# A minibinder against an actinomycete O-methyltransferase domain

The target is an O-methyltransferase domain-containing protein from Actinomycetes, and the binder is a helical miniprotein of 63 residues.

Target sequence: MTTQAPRPHLPIGELLWAPVVHGVQLVPGGGDGTLIAAILCANPGTRGILFDTAEGLAQAPARLDEAGVADRCALSTGDFFRGVATGADYYLLKSVVHDWDDERAGVVLSHIRAAIPDRGRLLIIEPVLAEITTADGSPGLYLSDLNMLVNVGGRERTLEEFRHLCADSGFTLTRTVPLPPSTGFSIIEARPS

Starting binder: SAWEMARLERKEKRIQQIQRFIRRDYRRTPKSDTELRGEYRALLRYGKYVLSVVRKRMREVAQ

Predicted structure:
Amino acid sequence: MTTQAPRPHLPIGELLWAPVVHGVQLVPGGGDGTLIAAILCANPGTRGILFDTAEGLAQAPARLDEAGVADRCALSTGDFFRGVATGADYYLLKSVVHDWDDERAGVVLSHIRAAIPDRGRLLIIEPVLAEITTADGSPGLYLSDLNMLVNVGGRERTLEEFRHLCADSGFTLTRTVPLPPSTGFSIIEARPS
Amino acid sequence: SAWEMARLERKEKRIQQIQRFIRRDYRRTPKSDTELRGEYRALLRYGKYVLSVVRKRMREVAQ
């Protein structure tokens, strides 16, 4: 509908409205609880589940204690290629999907599809490559795209590639919200199909 | 691996398409706008560097 960012659910913490919040932060680099702590702080009546390998969760108890939210966040050890925890309205993948090709990313999304309730939401928090074919370019946009592409290890995707990946895994992409400042990250919201 | 090569080939194609857009916009920019034309020239140089980085990685993967 609109390209403007400010909606009731646009700040990531304000997207969680149910009494139970399930935050899934999976490696690499995401498992220390920073994101889920921010969500729980912004939403005092909610709970979370931080899901990661044992190594990924090593620093999470200290981080959650520092934020004052440890009593509202369960820790769950596992492997997202084998399954994810149930019992949440929101499932969040920050900086996870770009680590994997479509096949392996699809496996992760399929596990989330099996766990998520019909009214739930999937939030993918990733950089999104610009669509090239019809872009109204500017020097800043070109520089931003080139900076993403110079990282030869990165597996960033266009919005259309995300839409396809979601559709193949049983999700319908509903909106995309760029995160301020212009970090290159966006929230990609999808609902079960 | 084959998936890594396919991903790198996608990056290469996008860099080349971005270069085409930069050249188009440079040609559309009035010669009197020396600052904007300078930005496009710098972006063309950077695009060449980025392409070389991706192509170097492609050669490494092909071995």

The site centers on a target helix bearing Pro139, Tyr142, Leu143, Leu146, Leu149 and Val150. A loop containing Leu129 and Ile132 precedes it, and another containing Val152, Arg155 and Glu156 follows. Below, residues numbered up to 63 are the binder's, and higher numbers are the target's.

Every structure and binding effect here is a computed prediction, not a measurement. Each variant is built on and compared with the current lead, initially the starting binder.

## The first helix and the flanking loops

Is Arg10Lys/Arg14Glu/Phe21Tyr predicted to strengthen or weaken the complex?

Prediction: Does neither, so the lead stays. Lys10 trades a salt bridge with the target's Glu161 for one with Glu131. Glu14 loses Leu129 and sits near the like charge of Glu131, while Tyr21 gives up Ile132 but hydrogen-bonds to the Thr134 backbone. Gains and losses may cancel.

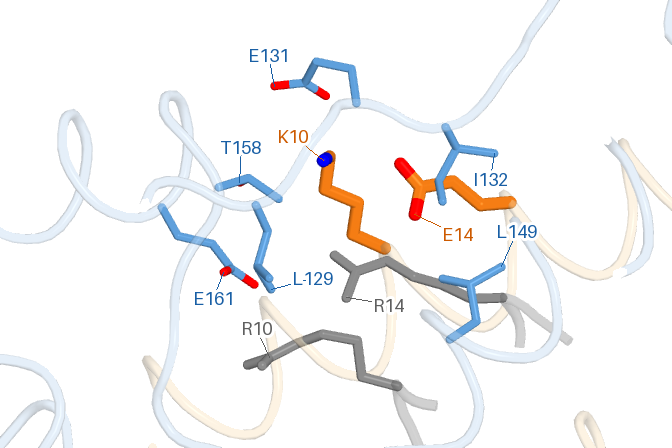
Arg14Glu and Arg10Lys near the target's Leu129, Glu131 and Glu161, with old side chains gray, new ones orange and target residues blue. Throughout, dashed lines are the polar contacts of just the one model drawn; a bond that most other predictions lack is treated as absent in the text.

What does Lys11Glu/Gln17Glu/Phe21Ala do to predicted affinity?

Prediction: Lowers it. No reliable pose emerges, so the explanation rests on the old contacts. Lys11 forms a salt bridge with the target's Glu156, which glutamate would probably repel. Alanine cannot cover Ile132 and Tyr142 as Phe21 does, while Gln17 only grazes Ile132.

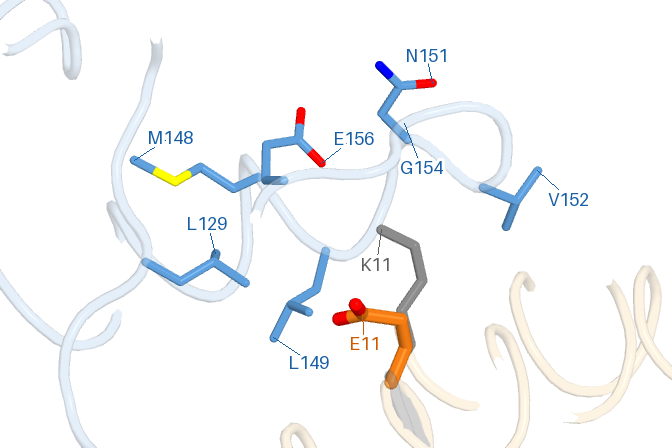
Lys11Glu, laid onto the earlier design's pose, near the target's Leu149, Asn151 and Glu156.

## Both helices and the hydrophobic ridge

Does Arg7Lys/Glu39Ala/Leu43Phe/Val53Ile improve or worsen modelled binding?

Prediction: Worsens it greatly, leaving no dependable pose. In the lead, Arg7 lies against the target's Arg155, Glu39 brushes Pro139, and Val53 meets Val150. Leu43 nestles among Pro139, Tyr142 and Leu143, where a rigid ring may fit poorly, though any of these mutations could contribute.

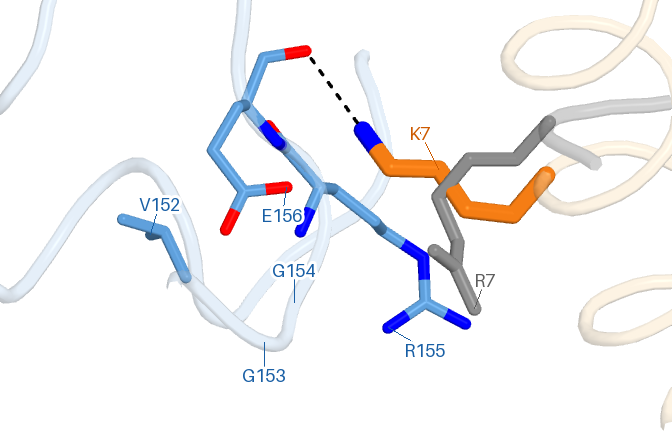
Arg7Lys beside the target's Gly154, Arg155 and Glu156.

Is Leu8Arg/Leu43Glu/Val53Ala a predicted gain or loss for binding?

Prediction: Seemingly a large loss, with no trustworthy placement. Glu43 would bring a charge into the nonpolar patch that leucine covers, and burying an unpaired charge is costly. Arg8 and Ala53 also replace hydrophobic partners of the target's Val152 and Val150, respectively.

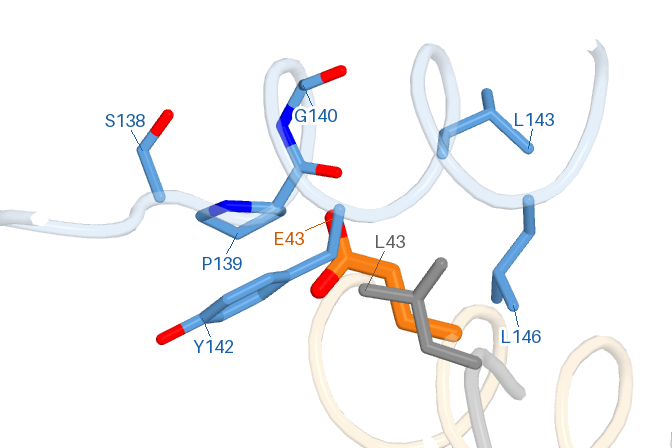
Leu43Glu, laid onto the earlier design's pose, near the target's Pro139, Tyr142 and Leu143.

What is the expected affinity change for Ile18Leu/Phe21Leu?

Prediction: None to speak of, and the lead is unchanged. Leu18 keeps the target's Tyr142, Asp145 and Leu146 and adds Ile132, while Leu21 lets go of Ile132 and keeps Tyr142. Much the same surface stays covered, which may explain the tie.

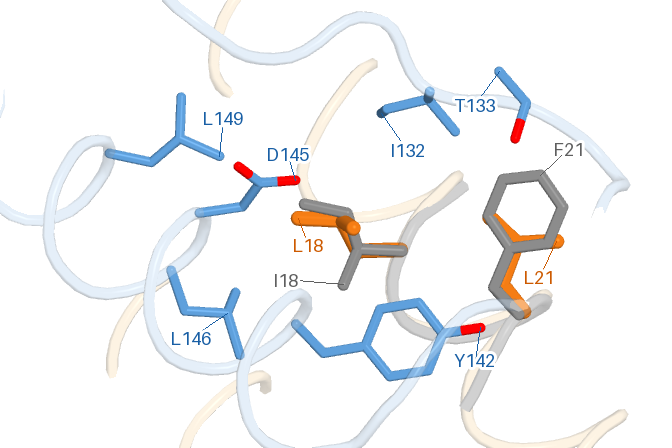
Ile18Leu and Phe21Leu near the target's Ile132, Tyr142 and Leu146.

Does Lys11Tyr/Ile15Met/Leu36Met/Val50Tyr strengthen or weaken the modelled complex?

Prediction: Weakens it, and the pose becomes uncertain. Lys11's salt bridge is no longer possible, and methionines replace the side chains touching the target's Leu149 and Pro139. Tyrosine may be too bulky where Val50 fits among Leu146, Leu149 and Val150, but no single cause can be separated out.

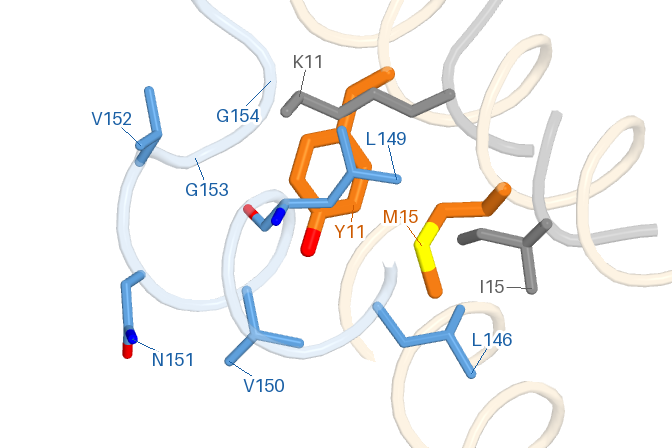
Lys11Tyr and Ile15Met near the target's Leu149, Asn151 and Val152.

## Polar contacts along the first helix

What does Arg7Asn/Phe21Leu do to computed affinity?

Prediction: Raises it, and this variant becomes the current lead. Where Arg7 simply rests against the target's Arg155, Asn7 hydrogen-bonds to that residue and to the Gly154 backbone. The binder's Arg10 and Lys11 also gain bonds to this loop's backbone, although Arg10 now lies near Arg155's like charge. Leu21 keeps phenylalanine's partners, Ile132 and Tyr142. A short, neutral amide plausibly suits this loop, though Arg7Asn is not tested alone.

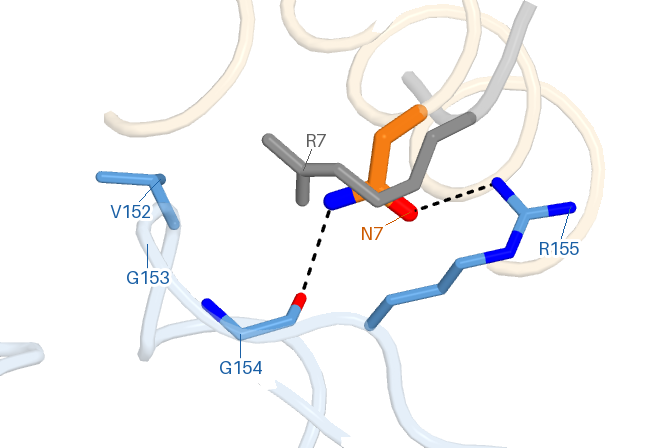
Arg7Asn beside the target's Gly154 and Arg155.

Does Arg24Asn/Asp25Pro improve or worsen predicted binding?

Prediction: Worsens it sharply, with no credible pose. Arg24 only skims the target's Tyr142, but Asp25 lies against it and hydrogen-bonds to it. Proline cannot make that side-chain bond and, lacking a backbone NH, may disrupt the binder's helix.

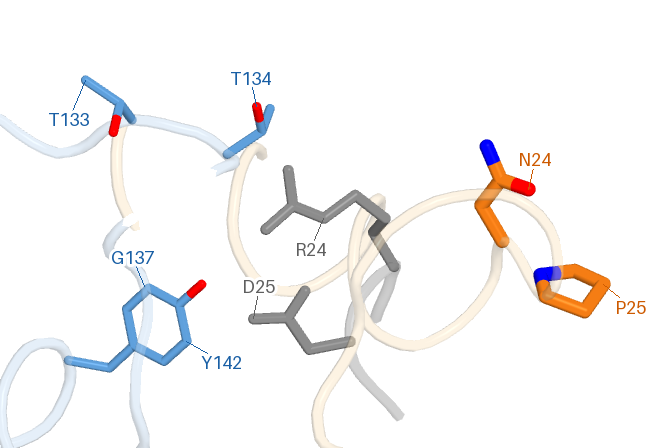
Asp25Pro and Arg24Asn, laid onto the earlier design's pose, near the target's Thr134 and Tyr142.

## Around the target's Leu149 and Val150

Is Arg14Ile/Val50Tyr/Val53Tyr an expected gain or loss for binding?

Prediction: Seemingly a heavy loss. In the current lead, Arg14 forms a salt bridge with the target's Asp145 and a hydrogen bond to the Ala130 backbone. Ile14 loses both, keeping Leu129 and Leu149. Tyr50 retains Val150 but loses Leu146 and Leu149, and Tyr53, unlike valine, finds no stable partner. The rings seem too large for this spot.

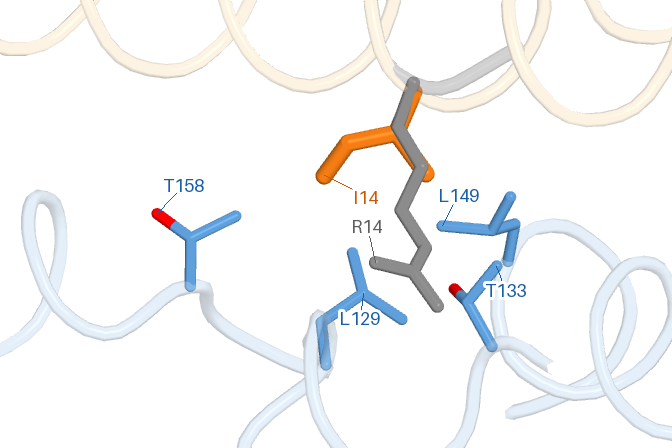
Arg14Ile near the target's Leu129 and Leu149, with the old binder laid onto the new pose.

What affinity change is expected for Glu4Lys/Arg14Ser/Arg24Lys/Val53Ala?

Prediction: A decrease. Ser14 touches the target's Ile132 and Leu149 but lacks arginine's polar bonds and its contact with Leu129. Ala53 loses Val150 and merely brushes Val152, so shortening these side chains probably costs useful contact. Lys4 just grazes Gly154, Lys24 has no lasting partner, and the binder's Asn7 loses Arg155.

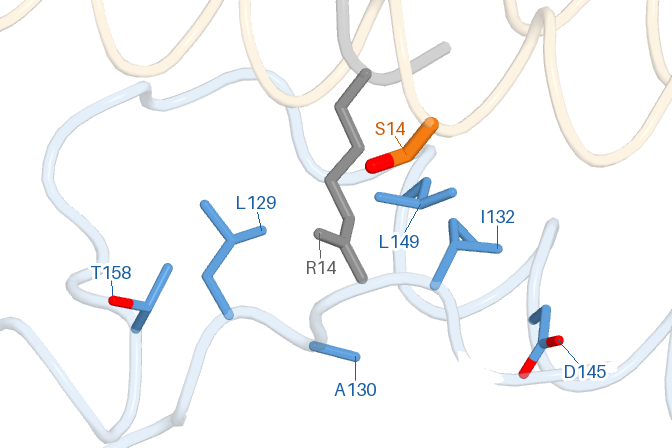
Arg14Ser near the target's Ala130, Asp145 and Leu149.

Is Lys11Tyr/Tyr46Phe/Val53Leu predicted to strengthen or weaken the complex?

Prediction: Strengthens it, making this the current lead. Tyr11 gives up lysine's salt bridge and bonds to the Asn151 and Gly154 backbone, but hydrogen-bonds to the target's Glu156 and adds Leu129 to Leu149 and Val152. A ring with a polar tip seems suited to this mixed surface, so the earlier loss involving Lys11Tyr may reflect its companions.

Phe46 loses its hydrogen bond to Asn147 but adds Val150, which Leu53 also touches, as valine did. Elsewhere, the binder's Trp3 reaches Trp100, and Glu4 pairs with Arg155 as Asn7 leaves it. The credit belongs to the set.

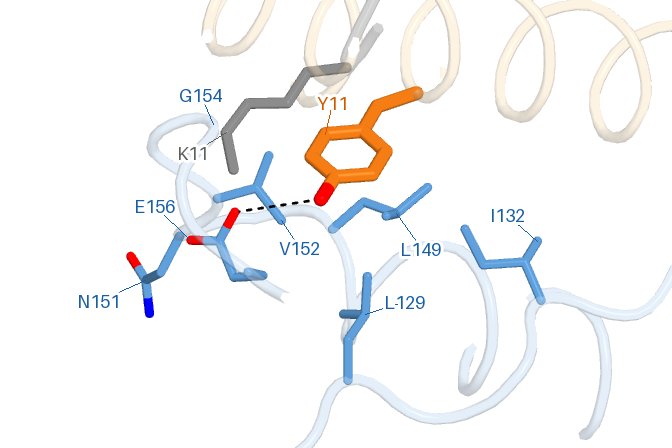
Lys11Tyr among the target's Leu129, Leu149, Val152 and Glu156.

What does Ala2Lys/Arg14Trp/Ile18Leu/Ser52Lys do to predicted affinity?

Prediction: Raises it, and the variant takes over as the current lead. Arg14, by now touching only the target's Ile132, gives way to a tryptophan spanning Leu129, Ile132 and Leu149. Its broad ring is a plausible, though unisolated, source of the gain. Leu18 keeps Asp145 and Leu146 but loses Tyr142, and positions 2 and 52 have no steady target contact before or after. The binder's Leu21 gains Thr133, and Arg24 bonds to the Ala135 backbone.

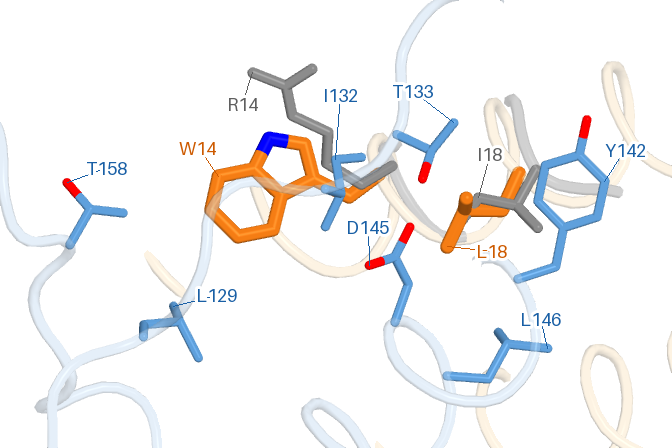
Ile18Leu and Arg14Trp near the target's Leu129, Ile132 and Leu146.

## The first helix from end to end

Does Trp3Thr/Leu18Ile improve or worsen computed binding?

Prediction: Worsens it substantially. Trp3 lies against the target's Trp100, Asp101, Arg155 and Arg157, whereas threonine only skims Asp101 and Gly154. Ile18 regains Tyr142 and is present in earlier leads, so losing the large ring is the likelier cause.

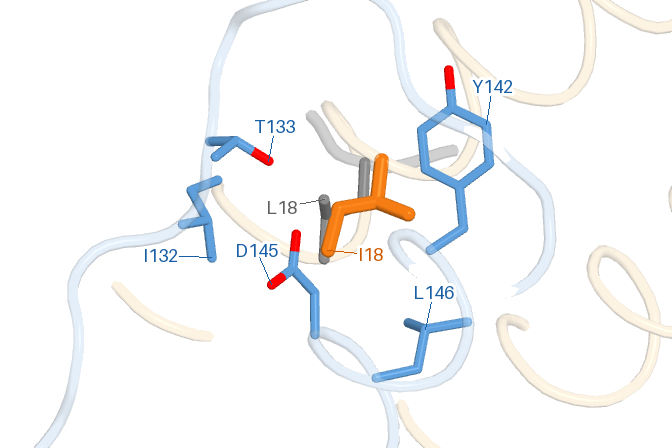
Leu18Ile near the target's Tyr142, Asp145 and Leu146.

Is Glu4Gly/Arg10Ile/Leu18Ile a predicted gain or loss for binding?

Prediction: Seemingly a major loss, without a reliable pose. The mutations remove Glu4's salt bridge to the target's Arg155 and Arg10's to Glu161, and glycine tends to loosen helices. These changes look more disruptive than restoring Ile18, though that is an inference.

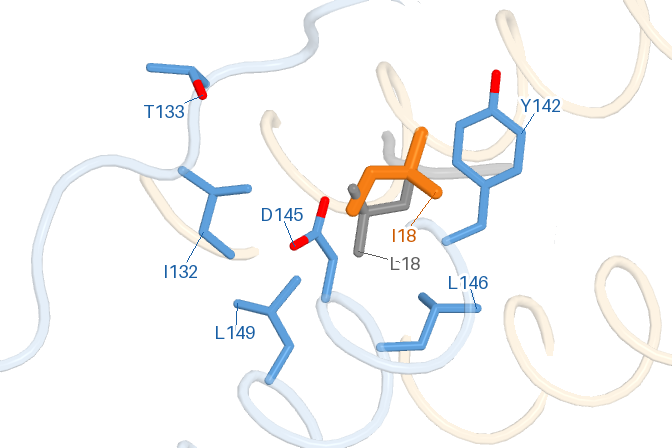
Leu18Ile beside the target's Asp145, Leu146 and Leu149.

What is the expected affinity change for Asn7Trp/Tyr11Thr/Arg24Leu?

Prediction: A large decrease. Trp7 touches the target's Gly154 and Arg155 but loses asparagine's backbone hydrogen bond, and the binder's Glu4 loses its packing against both. Thr11 keeps only Leu149, giving up Leu129, Val152 and the bonds to Glu156. Leu24 cannot bond to Ala135. These losses together probably explain the decline.

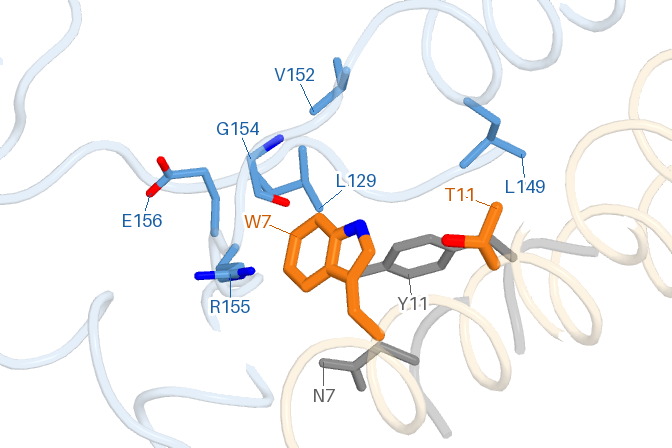
Asn7Trp and Tyr11Thr near the target's Leu149, Gly154 and Glu156.

## What this target wants from a binder

The best design carries Ala2Lys/Arg7Asn/Lys11Tyr/Arg14Trp/Ile18Leu/Phe21Leu/Tyr46Phe/Ser52Lys/Val53Leu. It is predicted to bind far better than the starting binder, with a confidently modelled interface.

Final binder: SKWEMANLERYEKWIQQLQRLIRRDYRRTPKSDTELRGEYRALLRFGKYVLKLVRKRMREVAQ

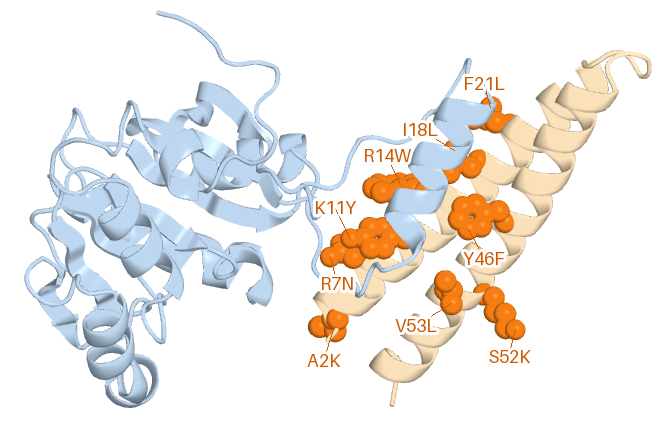
The whole final complex, with the target pale blue, the binder pale orange and side chains that differ from the start as orange spheres.

Since mutations come in groups, preferences at single positions are inferred. On the binder's first helix, the predictions favor large aromatics: Trp3 by the target's Trp100 and Arg155, Tyr11 between Leu149 and Glu156, and Trp14 across Leu129, Ile132 and Leu149. Medium hydrophobic residues at 15, 18, 21 and 22 continue the contact toward Tyr142. On the second helix, they favor rings at 40 and 46, with aliphatic Leu43, Val50 and Leu53, along the ridge from Pro139 to Val150.

Around the edges, the predictions favor matched polar partners: the binder's Glu4 with Arg155, Arg10 with Glu161, Asp25 with Tyr142, and Asn7 and Arg24 with the target's backbone. They argue against shrinking positions 3, 11 or 14 to small side chains, placing an acid at 11 or 43, crowding 43, 50 or 53 with rings, and putting glycine or proline into the first helix.